Nanobody substitutions against the tRNA threonylcarbamoyladenosine biosynthesis protein TsaE

The surface this nanobody covered on Bacillota TsaE combined an exposed strand with a neighbouring helical stretch, where acidic side chains lay beside hydrophobic ones. All structures and binding outcomes described here were computed, and none was measured.

Target sequence: MKKYISKSMEDTKNLGEKLGKLLKKGDIVLLYGDLGSGKTVFAKGIGKGLGIEGEVTSPTFTLVNEHHGREKFYHFDLYRIDDYAELYEIGYEEYFYNEAVCAVEWPERLGPLIPKERLEVLIEKGEEEDLRIITLNAFGKRYEELLKEMD

Starting nanobody: QVQLQESGGGLVQPGGSLRLSCAASGFTYETISQSWVRQAPGEGREWVSAIRQKNDATYYADSVKGRFTIARDNVKNTLYLLMDSLKSDDTAVYYCARLVRPKSQRSISRIWGQGTQVTVSS

Folding the sequences together gives this model.
Amino acid sequence: MKKYISKSMEDTKNLGEKLGKLLKKGDIVLLYGDLGSGKTVFAKGIGKGLGIEGEVTSPTFTLVNEHHGREKFYHFDLYRIDDYAELYEIGYEEYFYNEAVCAVEWPERLGPLIPKERLEVLIEKGEEEDLRIITLNAFGKRYEELLKEMD
Amino acid sequence: QVQLQESGGGLVQPGGSLRLSCAASGFTYETISQSWVRQAPGEGREWVSAIRQKNDATYYADSVKGRFTIARDNVKNTLYLLMDSLKSDDTAVYYCARLVRPKSQRSISRIWGQGTQVTVSS
Repeated sequence: MKKYISKSMEDTKNLGEKLGKLLKKGDIVLLYGDLGSGKTVFAKGIGKGLGIEGEVTSPTFTLVNEHHGREKFYHFDLYRIDDYAELYEIGYEEYFYNEAVCAVEWPERLGPLIPKERLEVLIEKGEEEDLRIITLNAFGKRYEELLKEMD
Repeated sequence: QVQLQESGGGLVQPGGSLRLSCAASGFTYETISQSWVRQAPGEGREWVSAIRQKNDATYYADSVKGRFTIARDNVKNTLYLLMDSLKSDDTAVYYCARLVRPKSQRSISRIWGQGTQVTVSS
């Protein structure tokens, strides 16, 4: 477990970029946090760390966006998923387990489909308006090693 | 422009059966999956069932498993929902939907039909 203090959107994005430089194909990052916590800002950072030159925007209305950088990058927003069974209709396994990097906003909607091996990022608002507490939790040996490289 | 139109709804007694149809017309996008979603009065939408275009795999919400069957006819471009052993809880407007990939886009979007009323009442 690693905990970081972010004092601005730029700090949040920079942490995402640091992570993105370390991500490899097959890595799955789950982004937890309330609306407006900075999940999309963090995902933009990941994209920058992967060398994506286009804009990484929230896929709230499109479910998943595909980007290309150093690795193929799938950015999911599951906010509008009501039943985890909907993930089968998009073939979520073909994205999670297809040699790409995945970032998933609102991963609570995965329910029982949550991958056993994953990196969890929790973004919580602090007592001050721009303050964020960002917690990284590793699930699986790959992600434990990844977290050691973050520092 | 892709259009989806449901039909086959109506009034049925508990334990009865209905077959819903969803005809598609207009412009063609790459179809990822086809699905049924329902909405009871005063409630949010409830996903019911889906069939994947790639391999015809079918999926059902727990509330309808064993009672409902999703099927498609690609020649007629029509999606079906066969509903057996209907209960009052199944009363809702039923919508068909498609997940599609529009040309020149790397995103997936959902297209909705107009809905058909199913009422299960004694």

Numbering runs sequentially along each chain rather than by an antibody scheme. Every substitution was in the nanobody, and each variant was built on and compared with the current lead, meaning the best design up to that point.

1. L99I and R101Y changed CDR3, where L99 rested against target E89 and I90, and R101 grazed target Y95. The variant was a better predicted binder and became the current lead. I99 kept the leucine's contacts and also reached target L63, while Y101 hydrogen-bonded to target E66. Nearby, binder S107 met target N65 and binder I108 met target Y95. The loop seemed to sit more snugly, though either substitution could have been responsible.

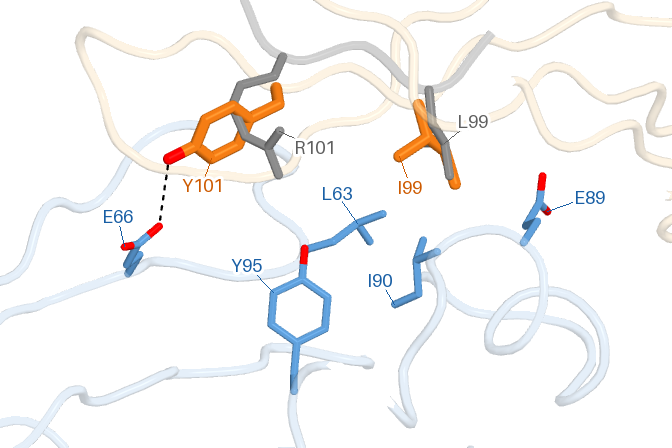
L99I and R101Y near target L63, E66, E89, I90 and Y95, with old side chains in gray, new ones in orange and target residues in blue. Each close-up shows one of several predicted models, with close polar atoms joined by dashes; the text counts only contacts that most of the models share.

2. R106Y and R110V replaced two CDR3 arginines. R106 paired its backbone with that of target E66 and both touched and hydrogen-bonded to target H68, while R110 formed a salt bridge with target E86. This was a far poorer predicted binder, with no reliable placement on TsaE, and it was dropped. Removing two positive charges probably suited this acidic surface badly.

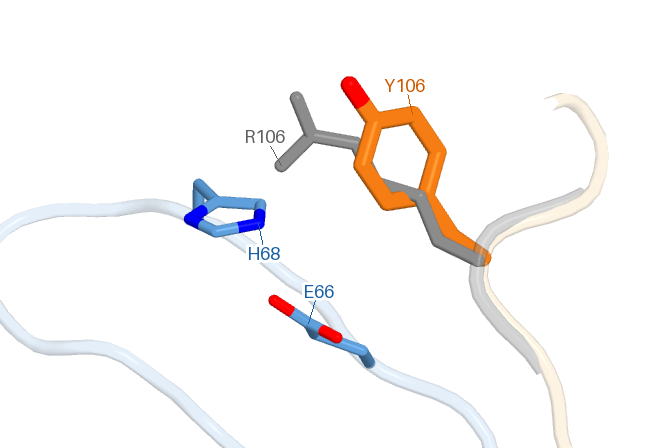
R106Y beside target E66 and H68.

3. S33G in CDR1 came with K54S in CDR2. S33 lay against target E89 and hydrogen-bonded to it, and K54 made a salt bridge with target E94. Predicted binding was about the same, so the current lead stayed. Both new residues made only glancing contact, and binder R52 also lost its bridge to E94. New hydrogen bonds may have compensated, linking binder S35 and the Q34 backbone to target E89, and R52 to the backbone of target Y88.

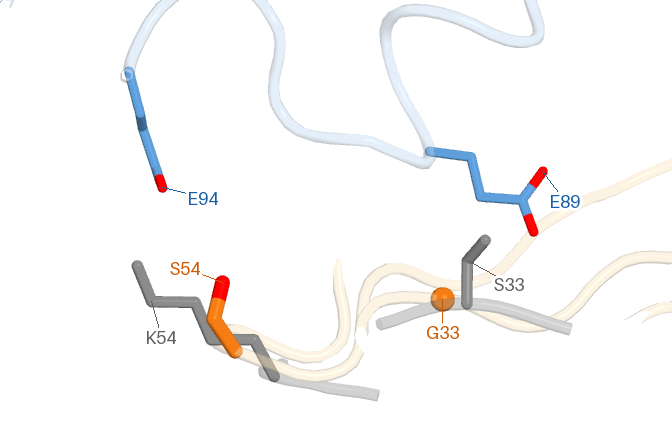
S33G and K54S with target E89 and E94.

4. S33G was next paired with I108L in CDR3. S33 hydrogen-bonded to target E89, while I108 made backbone hydrogen bonds with target L63 and V64 and touched both, along with target Y95. The result was an equivalent predicted binder and was not kept. L108 preserved the backbone pairing but traded side-chain contact with L63 for target I90. Binder S35 again bonded to E89, perhaps replacing the bonds lost from binder S33 and W47.

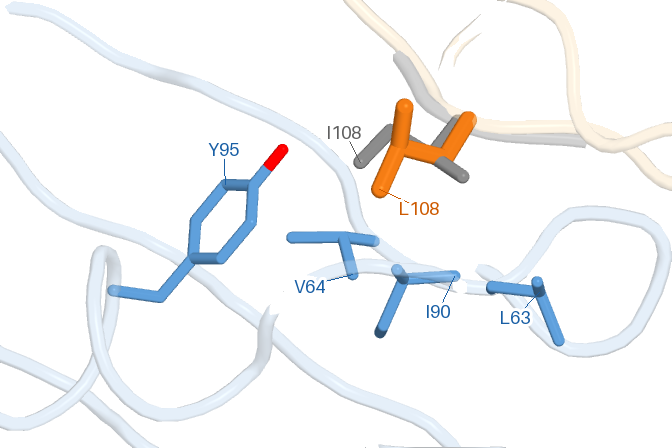
I108L among target L63, V64, I90 and Y95.

5. Q34L and S35N altered adjacent CDR1 residues. Q34 had no consistent target contact, and S35 only brushed target E89. A much poorer predicted binder resulted, with no dependable bound arrangement, and the current lead stood. Asparagine may have crowded E89, or leucine may have disturbed the nanobody's own packing, but the contacts could not settle this.

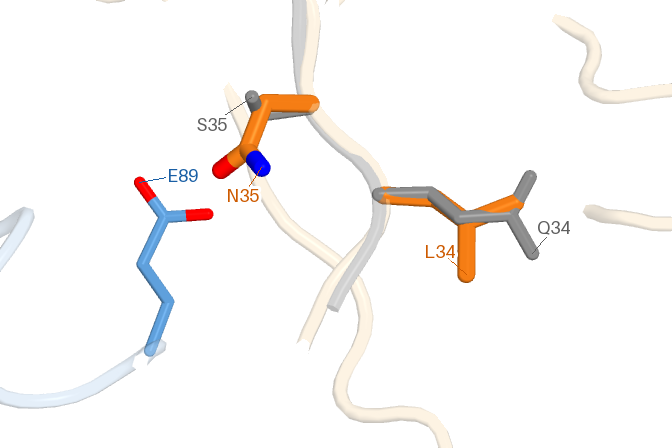
Q34L and S35N near target E89, with the variant laid onto the earlier design's pose.

6. S35E and I99V changed the CDR1 serine at the edge of target E89 and the CDR3 isoleucine that touched target L63, E89 and I90. The pair made a far poorer predicted binder and was discarded. No trustworthy complex emerged. A glutamate so close to E89 would probably be repelled, and the shorter valine may also have left a hydrophobic gap.

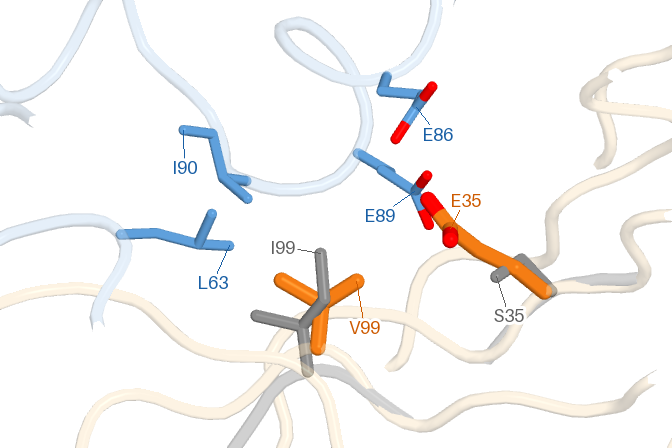
S35E and I99V superimposed on the earlier design's pose, with target L63, E86, E89 and I90.

7. S104E and I108L both lay in CDR3. S104 made no lasting target contact, whereas I108 paired with the target strand and leaned on target L63, V64 and Y95. This better predicted binder became the current lead. L108 kept the backbone bonds and touched target V64, I90 and Y95, while E104 found no steady partner. The same leucine contacts had brought no net gain alongside S33G, so they did not by themselves explain the improvement.

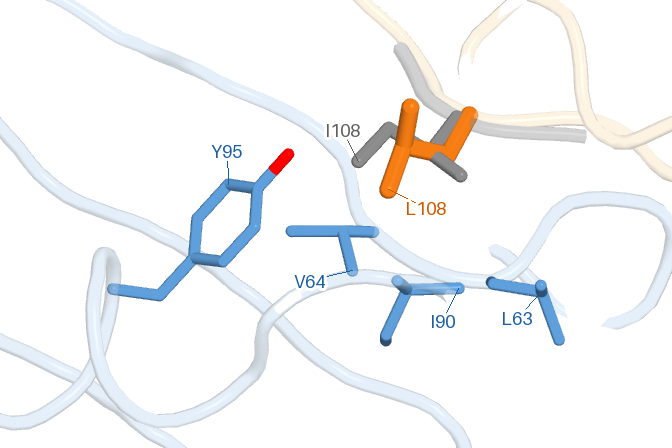
I108L with target L63, V64, I90 and Y95.

8. A50D in CDR2 was combined with R106K in CDR3. A50 sat against target E89, and R106 engaged target H68 and the backbone of target E66. The variant was a much poorer predicted binder and was set aside, its position on TsaE uncertain. Aspartate likely put like charges together at E89. Lysine preserved the positive charge but may have been unable to reproduce the contacts of arginine's flat guanidinium group.

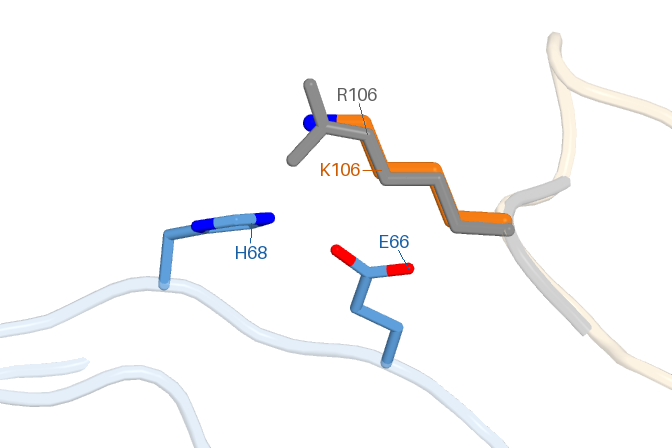
R106K next to target E66 and H68.

9. S33N and L108N introduced two asparagines. S33 hydrogen-bonded to target E89, and the L108 side chain nestled among target V64, I90 and Y95. Predicted binding was far poorer, no convincing complex formed, and neither substitution was retained. A polar amide plausibly fitted the hydrophobic patch badly, and position 33 may have had little room for a larger residue.

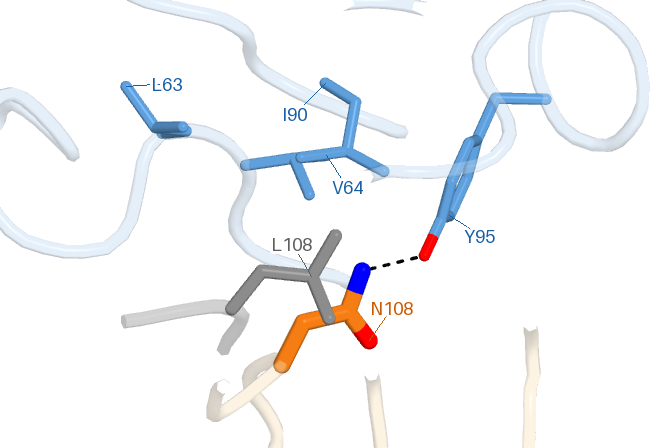
L108N among target L63, V64, I90 and Y95.

10. A50V and I99F enlarged two side chains that touched target E89, with I99 also reaching target L63 and I90. The current lead remained, as this was a far poorer predicted binder. V50 still met E89, and F99 met E89 and I90 but not L63. Binder S33 lost its hydrogen bond to E89, and binder L108 its backbone bond to L63. Extra bulk at one or both positions may have pushed these neighbours out of alignment.

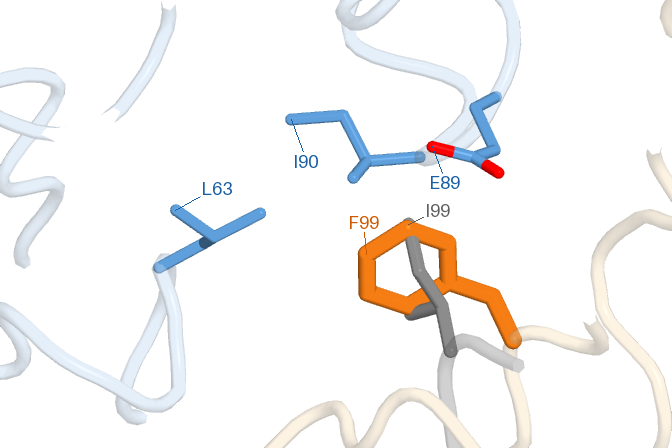
I99F beside target L63, E89 and I90.

11. Y59R was a lone substitution in CDR2, at a tyrosine lying against target Y88. It gave a better predicted binder and was carried forward. R59 maintained the Y88 contact, framework residue W47 gained one with target D83, and binder R52 no longer pressed against target E89. No new salt bridge appeared, so the benefit may have come from longer-range attraction to the acidic surface.

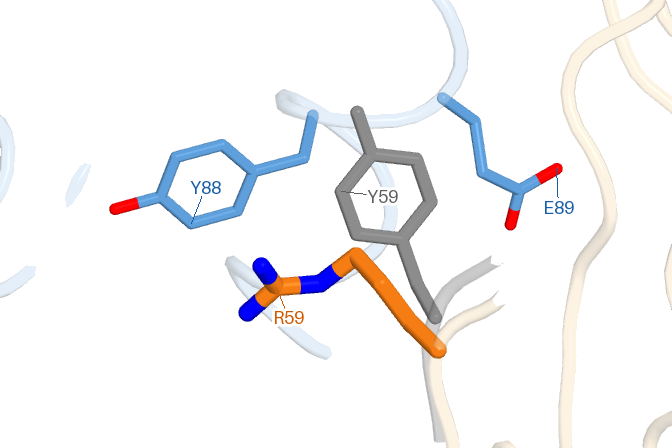
Y59R with target Y88 and E89.

12. S33Q and R52H replaced a CDR1 hydrogen-bond partner of target E89 and a CDR2 salt-bridge partner of target E94. This variant, a much poorer predicted binder, could not be placed with confidence and went no further. Histidine is shorter than arginine and mostly neutral, so it probably served E94 poorly. Crowding at position 33 would also fit the earlier results with glycine and asparagine.

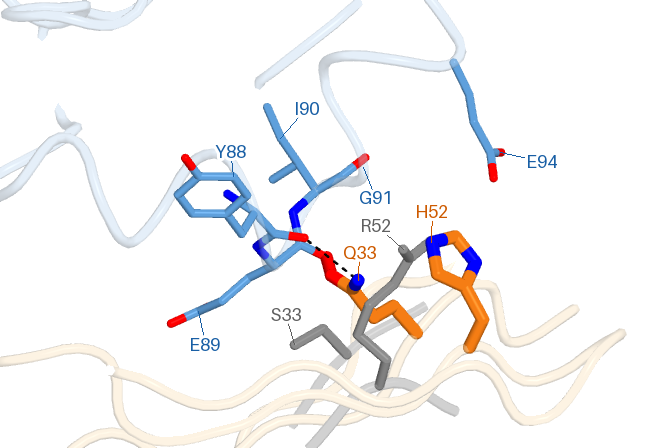
S33Q and R52H near target Y88, E89, I90, G91 and E94.

13. I32F in CDR1 and I99Y in CDR3 added two aromatic rings. I32 skimmed target E89 and I90, while I99 sat against both and against target L63. The outcome was a far poorer predicted binder, which was not kept. Yet Y99 retained those contacts and hydrogen-bonded to target E86, while F32 stayed peripheral and binder L108 lost touch with target Y95. The contacts did not explain so large a drop, though strain from the rings was possible.

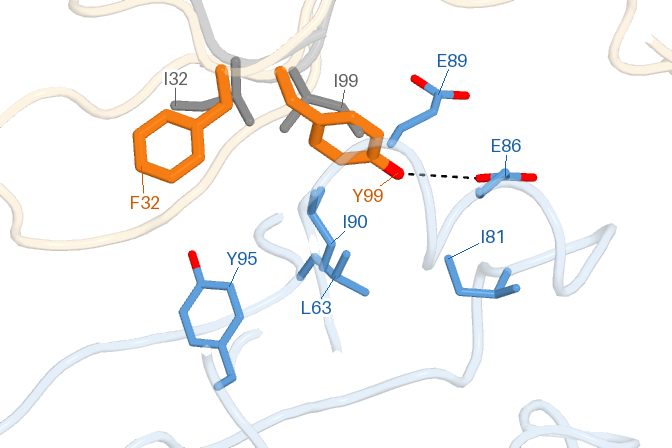
I32F and I99Y with target L63, I81, E86, E89, I90 and Y95.

14. I32L accompanied R106S. I32 lay at the fringe of target E89 and I90, and R106 rested on target H68 while pairing its backbone with target E66. Predicted binding became much poorer, leaving the current lead in place. L32 made the same faint contacts, and S106 kept the backbone bond but no longer reached H68. Losing the arginine's reach and charge was a plausible cause, although it was not tested alone.

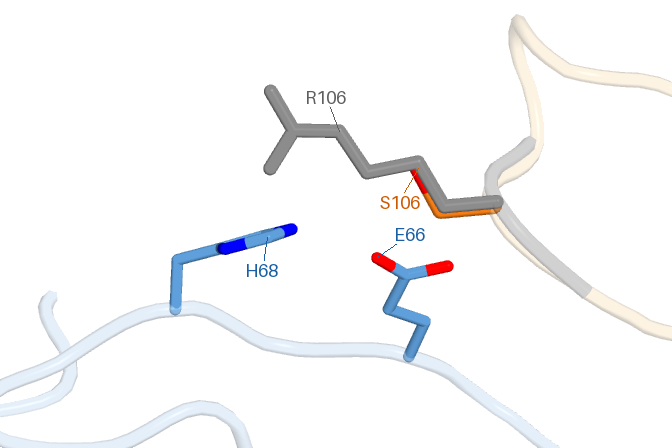
R106S alongside target E66 and H68.

15. S107T and L108I changed neighbours in CDR3. S107 touched target N65, and the L108 side chain touched target V64, I90 and Y95. The variant was a comparable predicted binder and was not adopted. T107 contacted target T62 instead of N65, I108 kept the strand pairing but lost I90, and binder R110 bonded to the backbone of target R80. Small gains and losses may have cancelled.

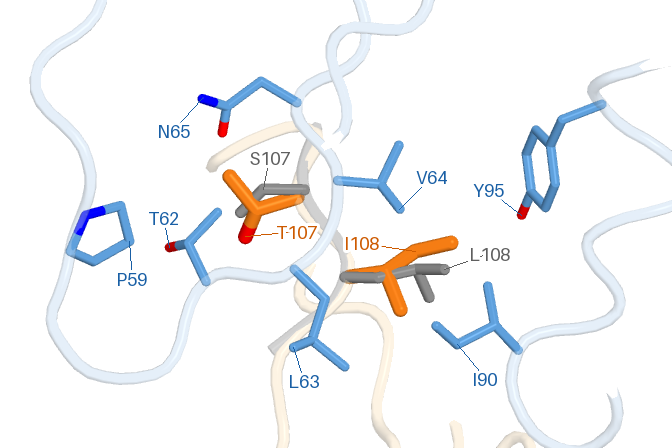
S107T and L108I with target T62, L63, V64, N65, I90 and Y95.

16. P102D was combined with S107T in CDR3, where P102 had no stable target contact and S107 met target N65. Together they produced a better predicted binder, which took over as the current lead. T107 again touched target T62, and D102 had no regular partner. Binder R106 gained packing against target E66 and a hydrogen bond to target H68, while binder L108 lost target Y95. Replacing proline may have let the loop settle differently, but neither substitution was isolated.

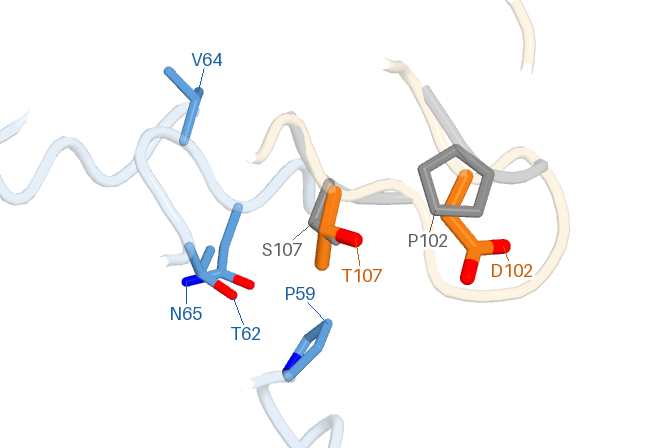
P102D and S107T with target P59, T62, V64 and N65.

17. L108Y altered only the CDR3 leucine that paired with the target strand and touched target V64 and I90. It was a poorer predicted binder, so leucine stayed. Y108 kept the backbone bonds and both touched and hydrogen-bonded to target Y95, but it lost I90, and binder R106 lost its hydrogen bond to target H68. The larger, more polar ring seemed to fit this patch less well than leucine or isoleucine.

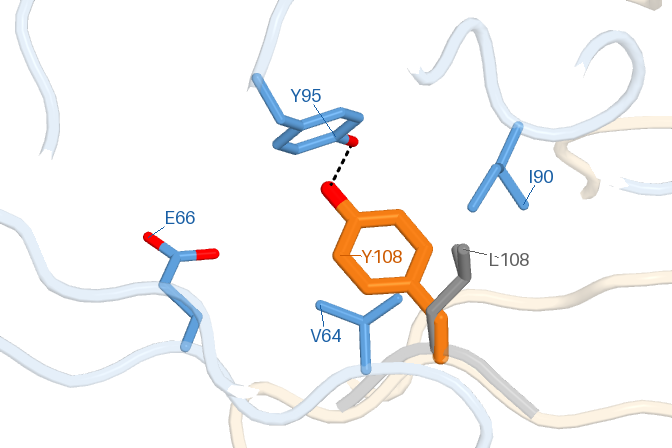
L108Y near target V64, E66, I90 and Y95.

The best design overall was variant 16, carrying Y59R, L99I, R101Y, P102D, S104E, S107T and I108L. It was a far better predicted binder than the start, with a confidently modelled interface.

Final nanobody: QVQLQESGGGLVQPGGSLRLSCAASGFTYETISQSWVRQAPGEGREWVSAIRQKNDATRYADSVKGRFTIARDNVKNTLYLLMDSLKSDDTAVYYCARIVYDKEQRTLSRIWGQGTQVTVSS

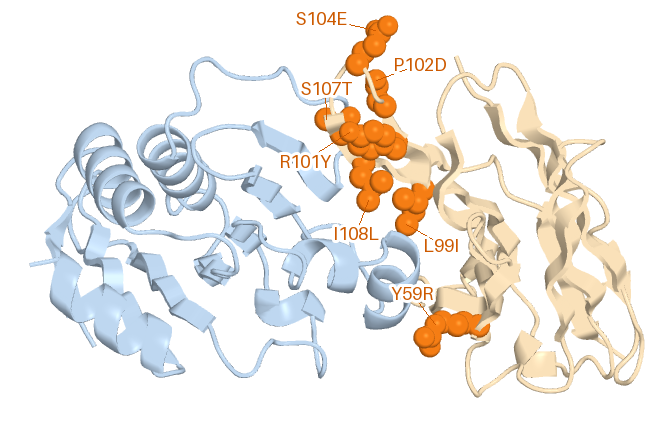
The whole final complex, with the target in pale blue, the binder in pale orange and side chains that differ from the start as orange spheres.

On the helical side of the site, the predictions favored enclosing target E89 with hydrogen bonds from binder S33, S35 and W47 and close packing from A50 and I99. Around these they favored positive side chains, with binder R52 and K54 bridging to target E94, R110 bridging to target E86, and R59 lying on target Y88. Of the retained substitutions, only Y59R was tested alone.

Along the strand, the predictions favored a CDR3 whose backbone paired with target L63, V64 and E66. Its side chains supplied aliphatic packing at 99 and 108 against target L63, V64 and I90, a tyrosine at 101 bonded to target E66, an arginine at 106 on target H68, and a threonine at 107 on target T62. Acidic residues were accommodated at binder positions 102 and 104, which lacked steady target contacts.

The predictions disfavored acidic residues at binder positions 35 and 50, larger side chains at 33, 35 and 50, aromatic rings at 99, tyrosine or asparagine at 108, and replacement of the arginines at 52, 106 and 110. Apart from L108Y, these cautions came from paired substitutions, so the share belonging to each position remained uncertain.